# Side-chain replacements in a nanobody designed against an SMI1/KNR4 family protein

The starting design was a 124-residue nanobody (VHH) modelled against an SMI1/KNR4 family protein from Actinomycetes. All structures and binding effects described here were predicted from computer models of the interface, not measured.

Target sequence: MTEMTINGLPLPAALAAAIEEERWVAPSDETILEQVFTEKPQDPSFYTFDYMQVENQQWQGVATRHPELCGTPDDSMPPGDIDPNLSVLIGDLGYDMPFALDFRTSRTAPRVIYASLSSGLWITVATRIEDLLTKLGLQSASSASSPTDEHPTPWSSRPET

Starting nanobody: QVQLQQSGGGLVQAGGSLRLSCAASGRTDSIYFVGWFRQAPGKEREFVGGINWIRGRTTYADSVRGRFTISRDDAKATVYLQMNSLKPEDTAVYYCATSDTKFLGRSPKIYAIWGQGTQVTVSS

Here is the predicted structure of the unmutated complex.
């Protein structure tokens, strides 16, 4: 089981690994962000786990006080809205441009949704975090390589005295 | 409640610099974000930039990026707007404002508390 949780919601293993391996960072080529999110980034920030905890501690209260942040259900650009109790903010493209895991569809494989500046709706940008990582070029190269389960001493045999 | 007292401003030649201050008092532990806005005669109030009160992360409107810098002094509970390379089109009344959120931070509607305003005039 993954050990990273935010407000009782488990981060997907792929995201937890990316955070631990310091791969969860905004791509330097911002055209990639614009293609994936369909909006130009303004100062993107992909959250470290500590920052994620702080931002999400405040998110539920802020969404209650400012319900317009939560959008409106929309069938043509689903979901259109966000449930602050079943979401985790994981980054932003700028202060008004957060994106989140949406656990309404799955506790183990939440989708990624983004607060579109132009529409005020939360739109799906990836159905799984692994797909987002691939689109952004943040997937682990080592996850496609050989097993790394080596014993503690790969040279356990010694030369005879 | 929170109270905001602005200072600084005045008349400066194009290319010059000014520093505006926004001192917070009262229940400053309720502040999350401080925004700077400006309003020129006959125009709508526009976002200039802002700062996360706790973490110090800043953001700027494109029209001022690279020329204006926002900073804070925690001991004085004060936010500063350093304006460099001023242009005549920067002439406006400048306002600071506070919000309990960074979200929709370019919209004046999320700001509950406003400073009194400070005139900045940039002569050509």
């Amino acid at each position: 089981m993954t050990e990273m949780t935010i407000n009782g919601l488990p981060l997907p293993a792929a995201l937890a690994a990316a955070i631990e391996e310091e791969r969860w960072v905004a791509p330097s080529d911002e055209t990639i962000l614009e293609q994936v999110f369909t909006e130009k980034p303004q100062d993107p920030s992909f959250y470290t786990f500590d920052y994620m905890q702080v931002e999400n501690q405040q998110w539920q209260g802020v969404a209650t006080r400012h319900p317009e942040l939560c959008g409106t259900p929309d069938d043509s650009m689903p979901p259109g809205d966000i449930d602050p109790n079943l979401s985790v903010l994981i980054g932003d493209l700028g202060y008004d441009m957060p994106f989140a895991l949406d656990f309404r569809t799955s506790r183990t494989a939440p989708r990624v949704i983004y607060a579109s500046l132009s529409s005020g709706l939360w739109i799906t940008v990836a159905t799984r975090i692994e797909d987002l990582l691939t689109k952004l070029g943040l997937q682990s190269a080592s996850s496609a390589s050989s097993p790394t389960d080596e014993h503690p001493t790969p040279w356990s045999s010694r030369p005879e005295t | 409640q929170v109270q905001l007292q602005q200072s600084g401003g005045g008349l400066v030649q194009a290319g010059g610099s000014l520093r505006l201050s926004c001192a917070a008092s009262g229940r400053t532990d309720s502040i999350y974000f401080v925004g700077w806005f400006r309003q020129a005669p006959g125009k709508e109030r526009e976002f200039v930039g802002g700062i996360n009160w706790i973490r110090g992360r800043t953001t700027y409107a494109d029209s001022v990026r690279g020329r204006f810098t926002i900073s804070r002094d925690d001991a004085k509970a004060t936010v500063y707007l350093q304006m460099n390379s001023l242009k005549p089109e920067d002439t406006a009344v400048y306002y600071c404002a506070t919000s309990d959120t960074k979200f929709l931070g370019r919209s004046p509607k999320i700001y509950a508390i406003w400073g009194q305003g400070t005139q900045v005039t940039v002569s050509s």

Residues are numbered sequentially along each chain, without an antibody numbering scheme.

The nanobody sat with CDR3 across a largely hydrophobic patch, where its F103 lay against target W59, L69, L89 and P98. Charge pairs surrounded this patch: binder D100 met target R65, binder K102 met target E55 and D92, and binder R106 met target D96. Binder F33, R57, T59 and K102 gathered around Y95, on a target loop. Each mutant was made from, and compared with, the current lead, which at first was the starting design.

## 1. L104P and R106L

This pair of CDR3 replacements was predicted to be strongly deleterious. Binder L104 had rested against target E68 and L69 and hydrogen-bonded through its backbone to target D96. Binder R106 had formed a salt bridge with D96 and a hydrogen bond to target Q42. The mutant could not be placed reliably. Proline lacks a backbone NH and leucine lacks a charge, so either may have loosened the hold on D96.

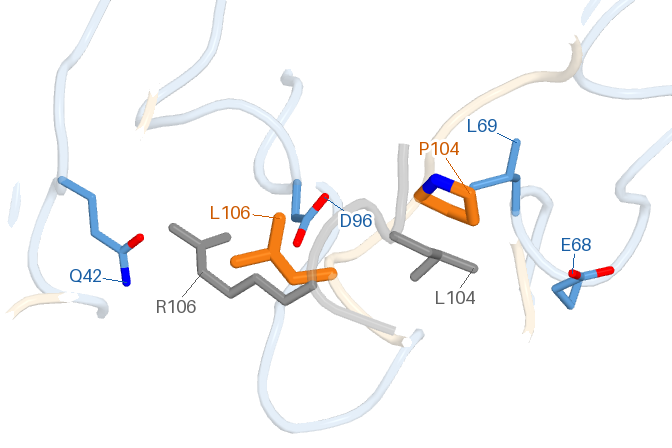
Binder L104P and R106L, overlaid on the earlier pose near target Q42, E68, L69 and D96, with old side chains gray, new ones orange and target residues blue. Each close-up shows one of several predicted models, with close polar atoms joined by dashes; only those that persist from model to model count as bonds in the text.

## 2. N52F and F103Y

By the model, the mutant carrying N52F and F103Y was less likely to bind. Binder N52, in CDR2, had only grazed target Y95, whereas F103 had occupied the hydrophobic patch. No dependable pose emerged. A tyrosine hydroxyl may be costly to bury in that patch, although the added bulk at 52 could also have been responsible.

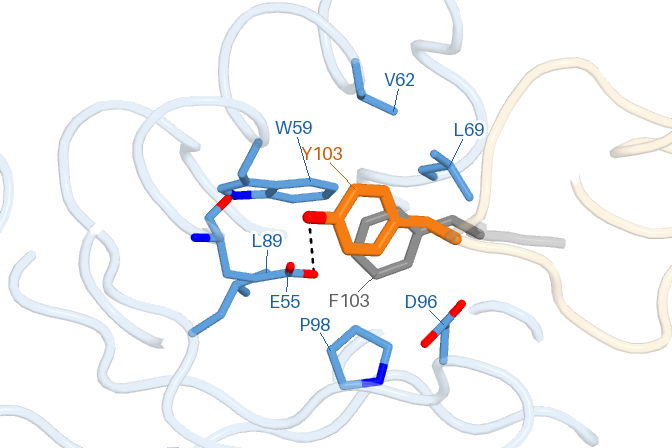
Binder F103Y beside target W59, L69, L89 and P98.

## 3. T58A and D100S

Combining T58A with D100S was predicted to be highly deleterious, and the binding mode became uncertain. Binder T58 had scarcely reached target D43, but D100 had formed a salt bridge with R65 on a target helix. Serine is short and uncharged, which makes loss of that pairing a plausible, though untested, cause.

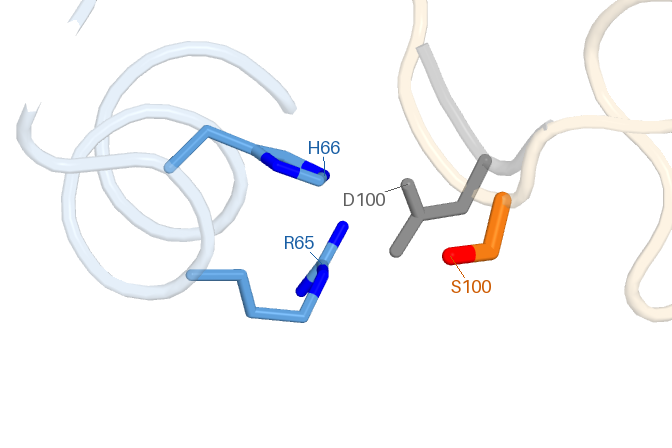
Binder D100S, overlaid on the earlier pose near target R65 and H66.

## 4. Y32E and L104I

The model rated the mutant with Y32E and L104I more likely to bind. Binder Y32, in CDR1, had hydrogen-bonded to target E55 and leaned on Q58, while E32 made no lasting contact. Binder I104 lay against target D96, giving up the leucine's backbone hydrogen bond there and its contacts with E68 and L69.

The pose also shifted. Binder N52 now touched and hydrogen-bonded to target Y95, and the binder's framework R65 bonded to target Q42. Links from binder K102, G105 and R106 to target D92, D96 and Q42, respectively, were lost. The local contacts do not explain the gain, which may have come from the new seating as a whole. This mutant became the current lead.

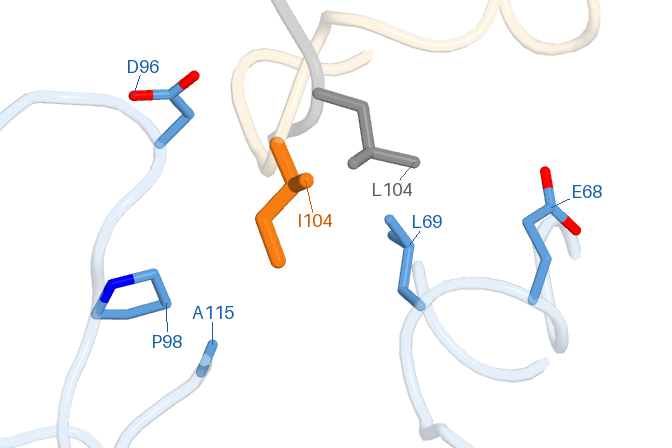
Binder L104I near target E68, L69, D96 and P98.

## 5. R55G and D100Q

Together, R55G and D100Q made binding much less likely in the model, which found no convincing pose. Binder R55 had lain against target Y51, a contact that glycine cannot supply. Binder D100 only brushed target R65 and H66 in this lead, but its charge may still have mattered, and glutamine, like serine, removed it.

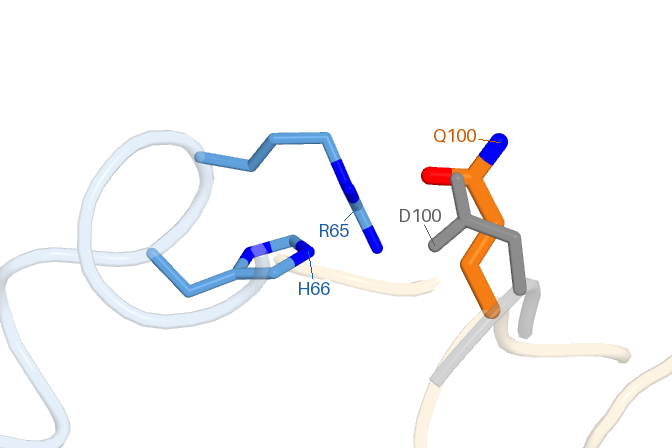
Binder D100Q, overlaid on the earlier pose near target R65 and H66.

## 6. F33K and F103H

A strongly deleterious effect was predicted for F33K with F103H. Binder F33 had pressed against target Y95, and F103 now nestled among target E55, Q58, W59, V62 and L89. The mutant's placement was unreliable, perhaps because both hydrophobic rings had given way to more polar side chains.

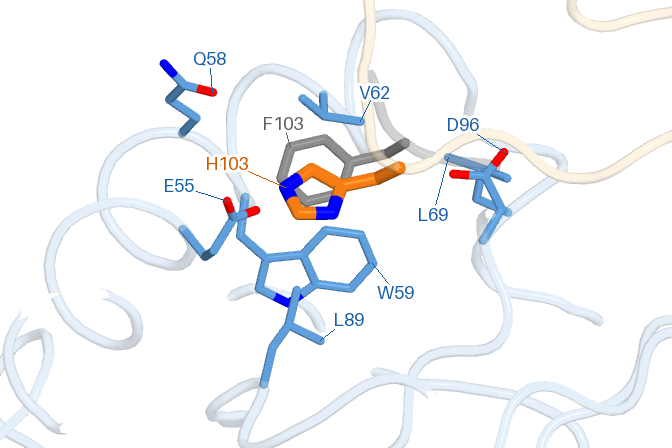
Binder F103H among target E55, Q58, W59, V62 and L89.

## 7. F103S and I104V

With F103S and I104V, the nanobody was far less likely to bind, by the model, and had no well-defined pose. Valine trimmed only a methyl group from the binder side chain touching target D96. Serine removed the whole ring that had lain against target W59 and L89, and was probably the more disruptive replacement.

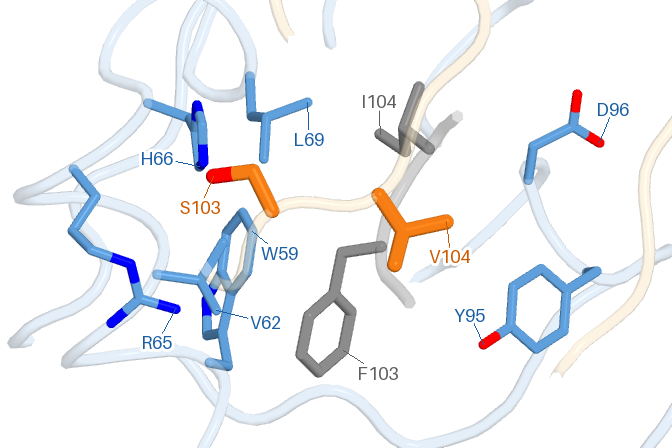
Binder F103S and I104V, overlaid on the earlier pose near target W59, V62, L69 and D96.

## 8. R57P and I110L

The replacements R57P and I110L were predicted to be severely deleterious. Binder R57, in CDR2, had formed salt bridges with target D43 and D92, hydrogen-bonded to the D43 backbone and lain along Y95. Binder I110 had touched target H66. The model could not settle on a pose. Leucine is a conservative substitute, whereas proline can reproduce none of arginine's polar interactions, so position 57 was the likelier source.

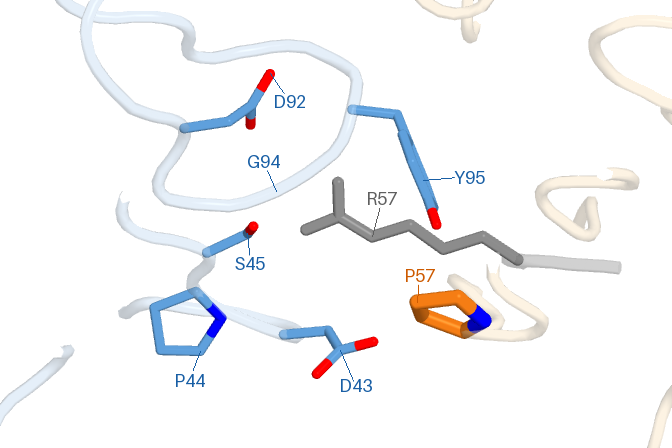
Binder R57P near target D43, S45, D92 and Y95.

## 9. R57N and F103T

Pairing R57N with F103T also left the nanobody much less likely to bind in the model, with its position unresolved. Asparagine lacks the reach and charge that had linked binder R57 to target D43 and D92. Threonine is probably too small to cover target W59 and L89 as F103 had. Either loss might have sufficed.

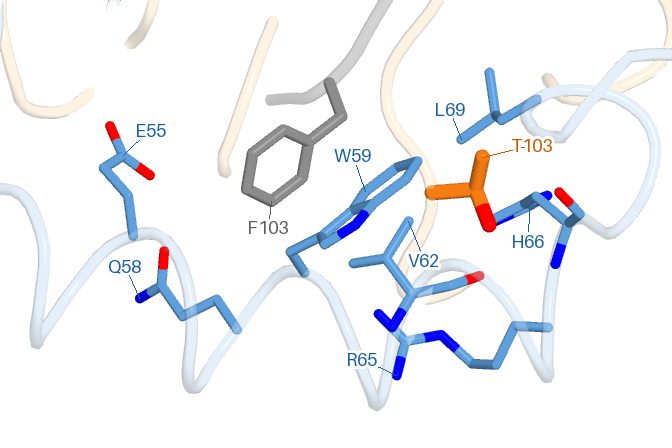
Binder F103T, overlaid on the earlier pose near target E55, Q58, W59 and V62.

## 10. R57S and I110K

For R57S with I110K, the prediction was strongly deleterious, and no trustworthy pose was obtained. Serine took the binder's positive charge away from target D43 and D92. Lysine put a charge where binder I110 had made a nonpolar contact with target H66, next to the positive target R65. Both may have contributed.

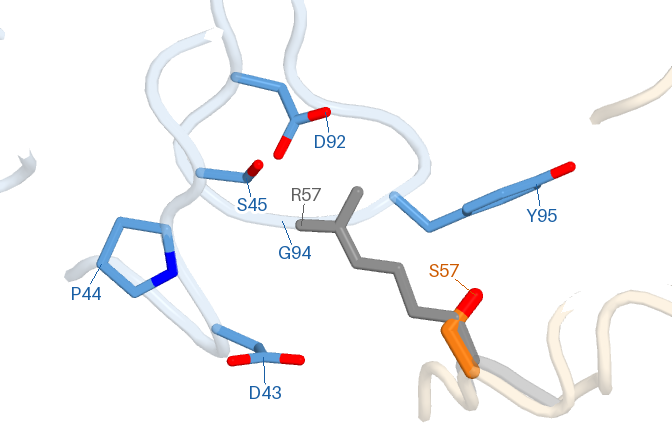
Binder R57S, overlaid on the earlier pose near target D43, D92 and Y95.

## 11. I54V and K102H

The combination of I54V and K102H was predicted to be strongly beneficial. Binder position 54 had no persistent target contact before or after. Binder K102 had formed a salt bridge with target E55, hydrogen-bonded to Q58, and engaged Y95 through both packing and a backbone hydrogen bond. H102 instead hydrogen-bonded to E55 and fitted against both E55 and Y95. Framework D62 of the binder also gained a hydrogen bond to target Q42.

A compact, polar ring may suit this gap between helix and loop better than a flexible lysine, although an indirect effect of V54 could not be excluded. Both replacements passed into the current lead.

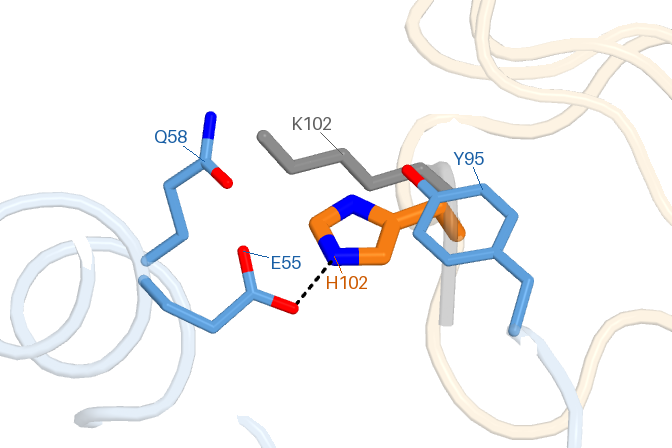
Binder K102H beside target E55, Q58 and Y95.

## 12. G50T and N52S

Introducing G50T and N52S made binding far less likely, by the model, and left the pose in doubt. Binder G50 had made no regular target contact, while N52 had touched and hydrogen-bonded to target Y95. Serine may have been too short to do the same, or threonine may have crowded neighboring binder residues.

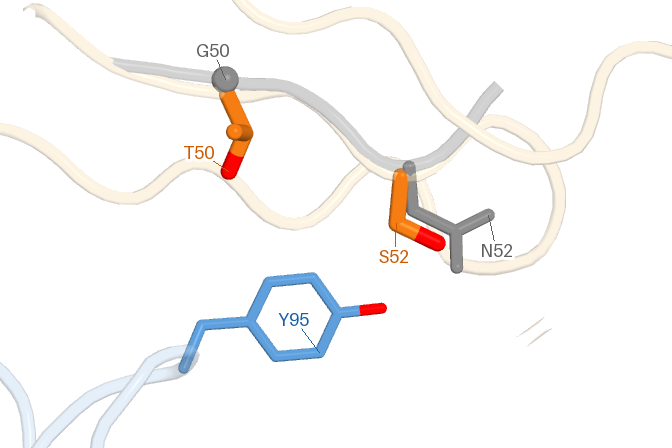
Binder N52S and G50T, overlaid on the earlier pose near target Y95.

## 13. G50T and K109S

When G50T was paired with K109S, the predicted effect was again highly deleterious, with no reliable pose. Binder K109 had rested against target E68, so shortening it could have cost a contact. However, G50T was shared with the previous mutant, raising the suspicion that position 50 had little room for a side chain.

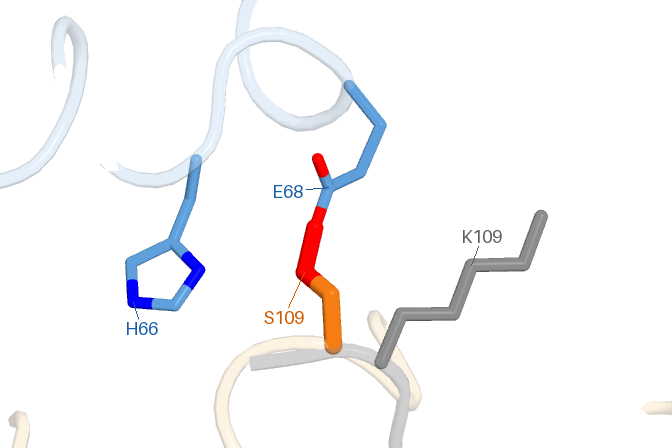
Binder K109S near target H66 and E68.

## 14. R57K and T58I

The model judged R57K with T58I to be strongly deleterious. Binder K57 only skimmed target S45, Y51 and D92, without the arginine's salt bridge to D92, hydrogen bond to the D43 backbone or contact with Y95. I58 lost the threonine's faint contact with Y95, and binder F33 and N52 also disengaged from that tyrosine.

New contacts from binder R55, D100 and H102 to target V54, R65 and Q58, respectively, evidently did not compensate. Since lysine kept the charge, arginine's flat, branched guanidinium group may itself have been important, though T58I could have shared the blame.

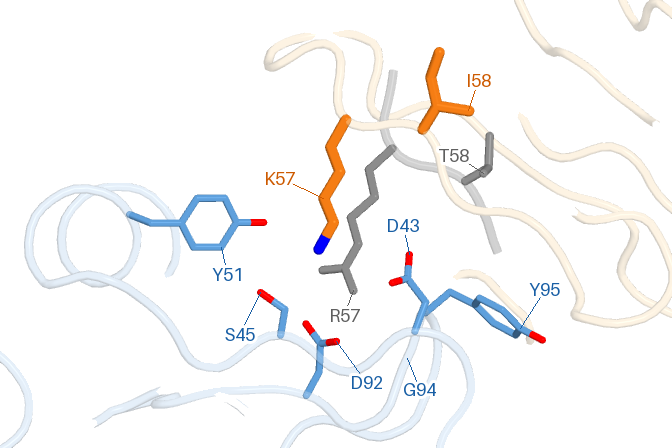
Binder R57K and T58I near target D43, S45, Y51, D92 and Y95.

## 15. S107M and K109S

Making S107M and K109S together was predicted to be beneficial. Binder S107 had been in marginal contact with target L69, whereas the longer M107 lay against target E68. Binder S109 kept the lysine's contact with E68 and added a hydrogen bond to it. Elsewhere, binder H102 gained a hydrogen bond to target Q58, and F103 lost touch with target V62.

Methionine and serine may have complemented the nonpolar stem and the carboxylate of E68, respectively. The result also pointed toward G50T as the difficulty in mutant 13. This design took over as the current lead.

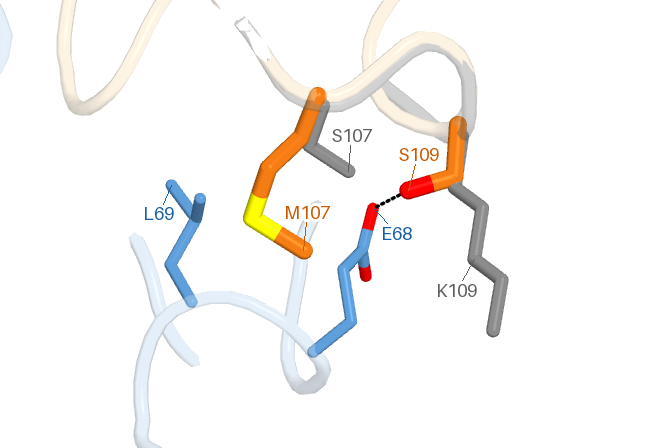
Binder S107M and K109S beside target E68 and L69.

## 16. G50T and G105A

The mutant bearing G50T and G105A was much less likely to bind, according to the model. Binder T50 made no sustained target contact, and A105 merely grazed target Y95 and D96, much as glycine had grazed D96. Binder R57 gained a salt bridge with target D43, but binder D100 lost its own with target R65. Binder D62 released target Q42, and binder R65 moved its hydrogen bond from the Q42 backbone to that of target P41. With little changed directly at either replaced position, the cost was probably indirect, perhaps through altered loop geometry.

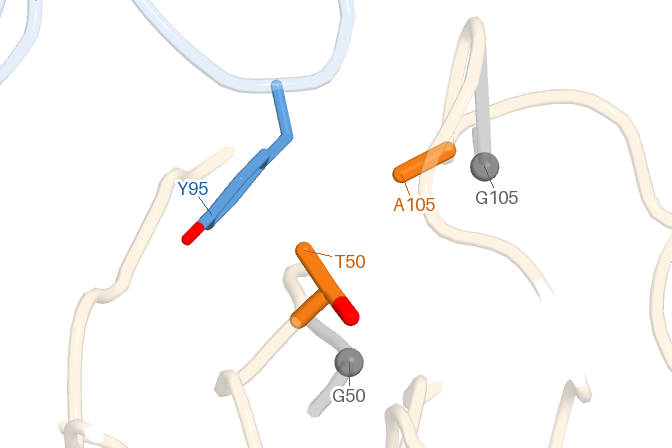
Binder G105A and G50T near target Y95.

## 17. N52M and R106M

Methionine at both positions, N52M and R106M, was predicted to be strongly deleterious. Binder M52 lost the asparagine's hydrogen bond and packing with target Y95, and only brushed Y51 and D96. Binder M106 kept contact with target L117 and reached Y95, but gave up the arginine's salt bridge and hydrogen bond to D96. Binder H102 and I104 also parted from target Y95 and P98, respectively. Nonpolar bulk was apparently a poor substitute for polar partners along this loop.

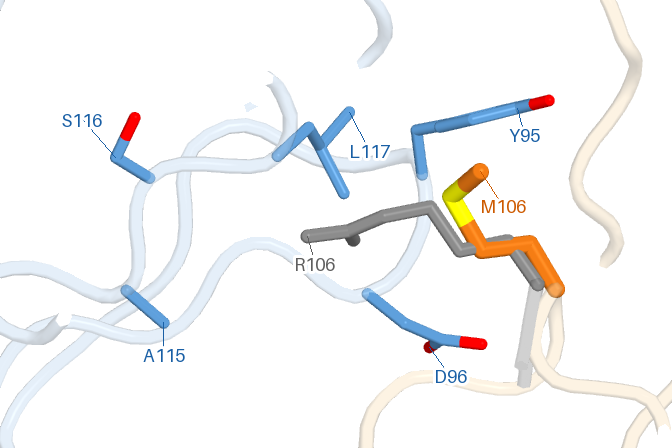
Binder R106M near target Y95, D96 and L117.

## The resulting design

The best design was mutant 15, which carried Y32E, I54V, K102H, L104I, S107M and K109S. By the model, it was far more likely to bind than the starting nanobody, and its interface was predicted with confidence.

Final nanobody: QVQLQQSGGGLVQAGGSLRLSCAASGRTDSIEFVGWFRQAPGKEREFVGGINWVRGRTTYADSVRGRFTISRDDAKATVYLQMNSLKPEDTAVYYCATSDTHFIGRMPSIYAIWGQGTQVTVSS

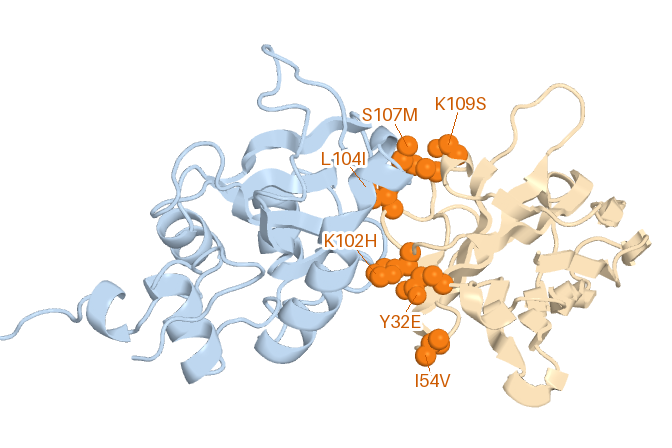
The whole final complex, with the target pale blue, the binder pale orange and side chains that differ from the start shown as orange spheres.

## What the target wants from a binder

Because the replacements came in pairs, preferences at single positions remain inferences. The predictions favored a hydrophobic ring, binder F103, against target W59 and L89, with an aliphatic neighbor, I104, against L69 and P98. They favored enclosing target Y95 with binder F33, N52, R57, T59 and H102, where asparagine supplied a hydrogen bond to the tyrosine and histidine also bonded to target E55 and Q58.

Around these contacts, they favored arginines at binder 57 and 106 for target D92 and D96, and aspartate at binder 100 for target R65. Methionine at binder 107 and serine at 109 suited target E68, while binder I110 covered target H66 and L69, and framework D62 and R65 held target Q42.

The predictions argued against smaller or more polar residues at binder 103, against removing the charge at 100 or 106, and against replacing N52 or R57, the latter even with lysine. They also favored keeping glycine at binder 50: although it made no lasting target contact, every mutant with threonine there was predicted to be strongly deleterious.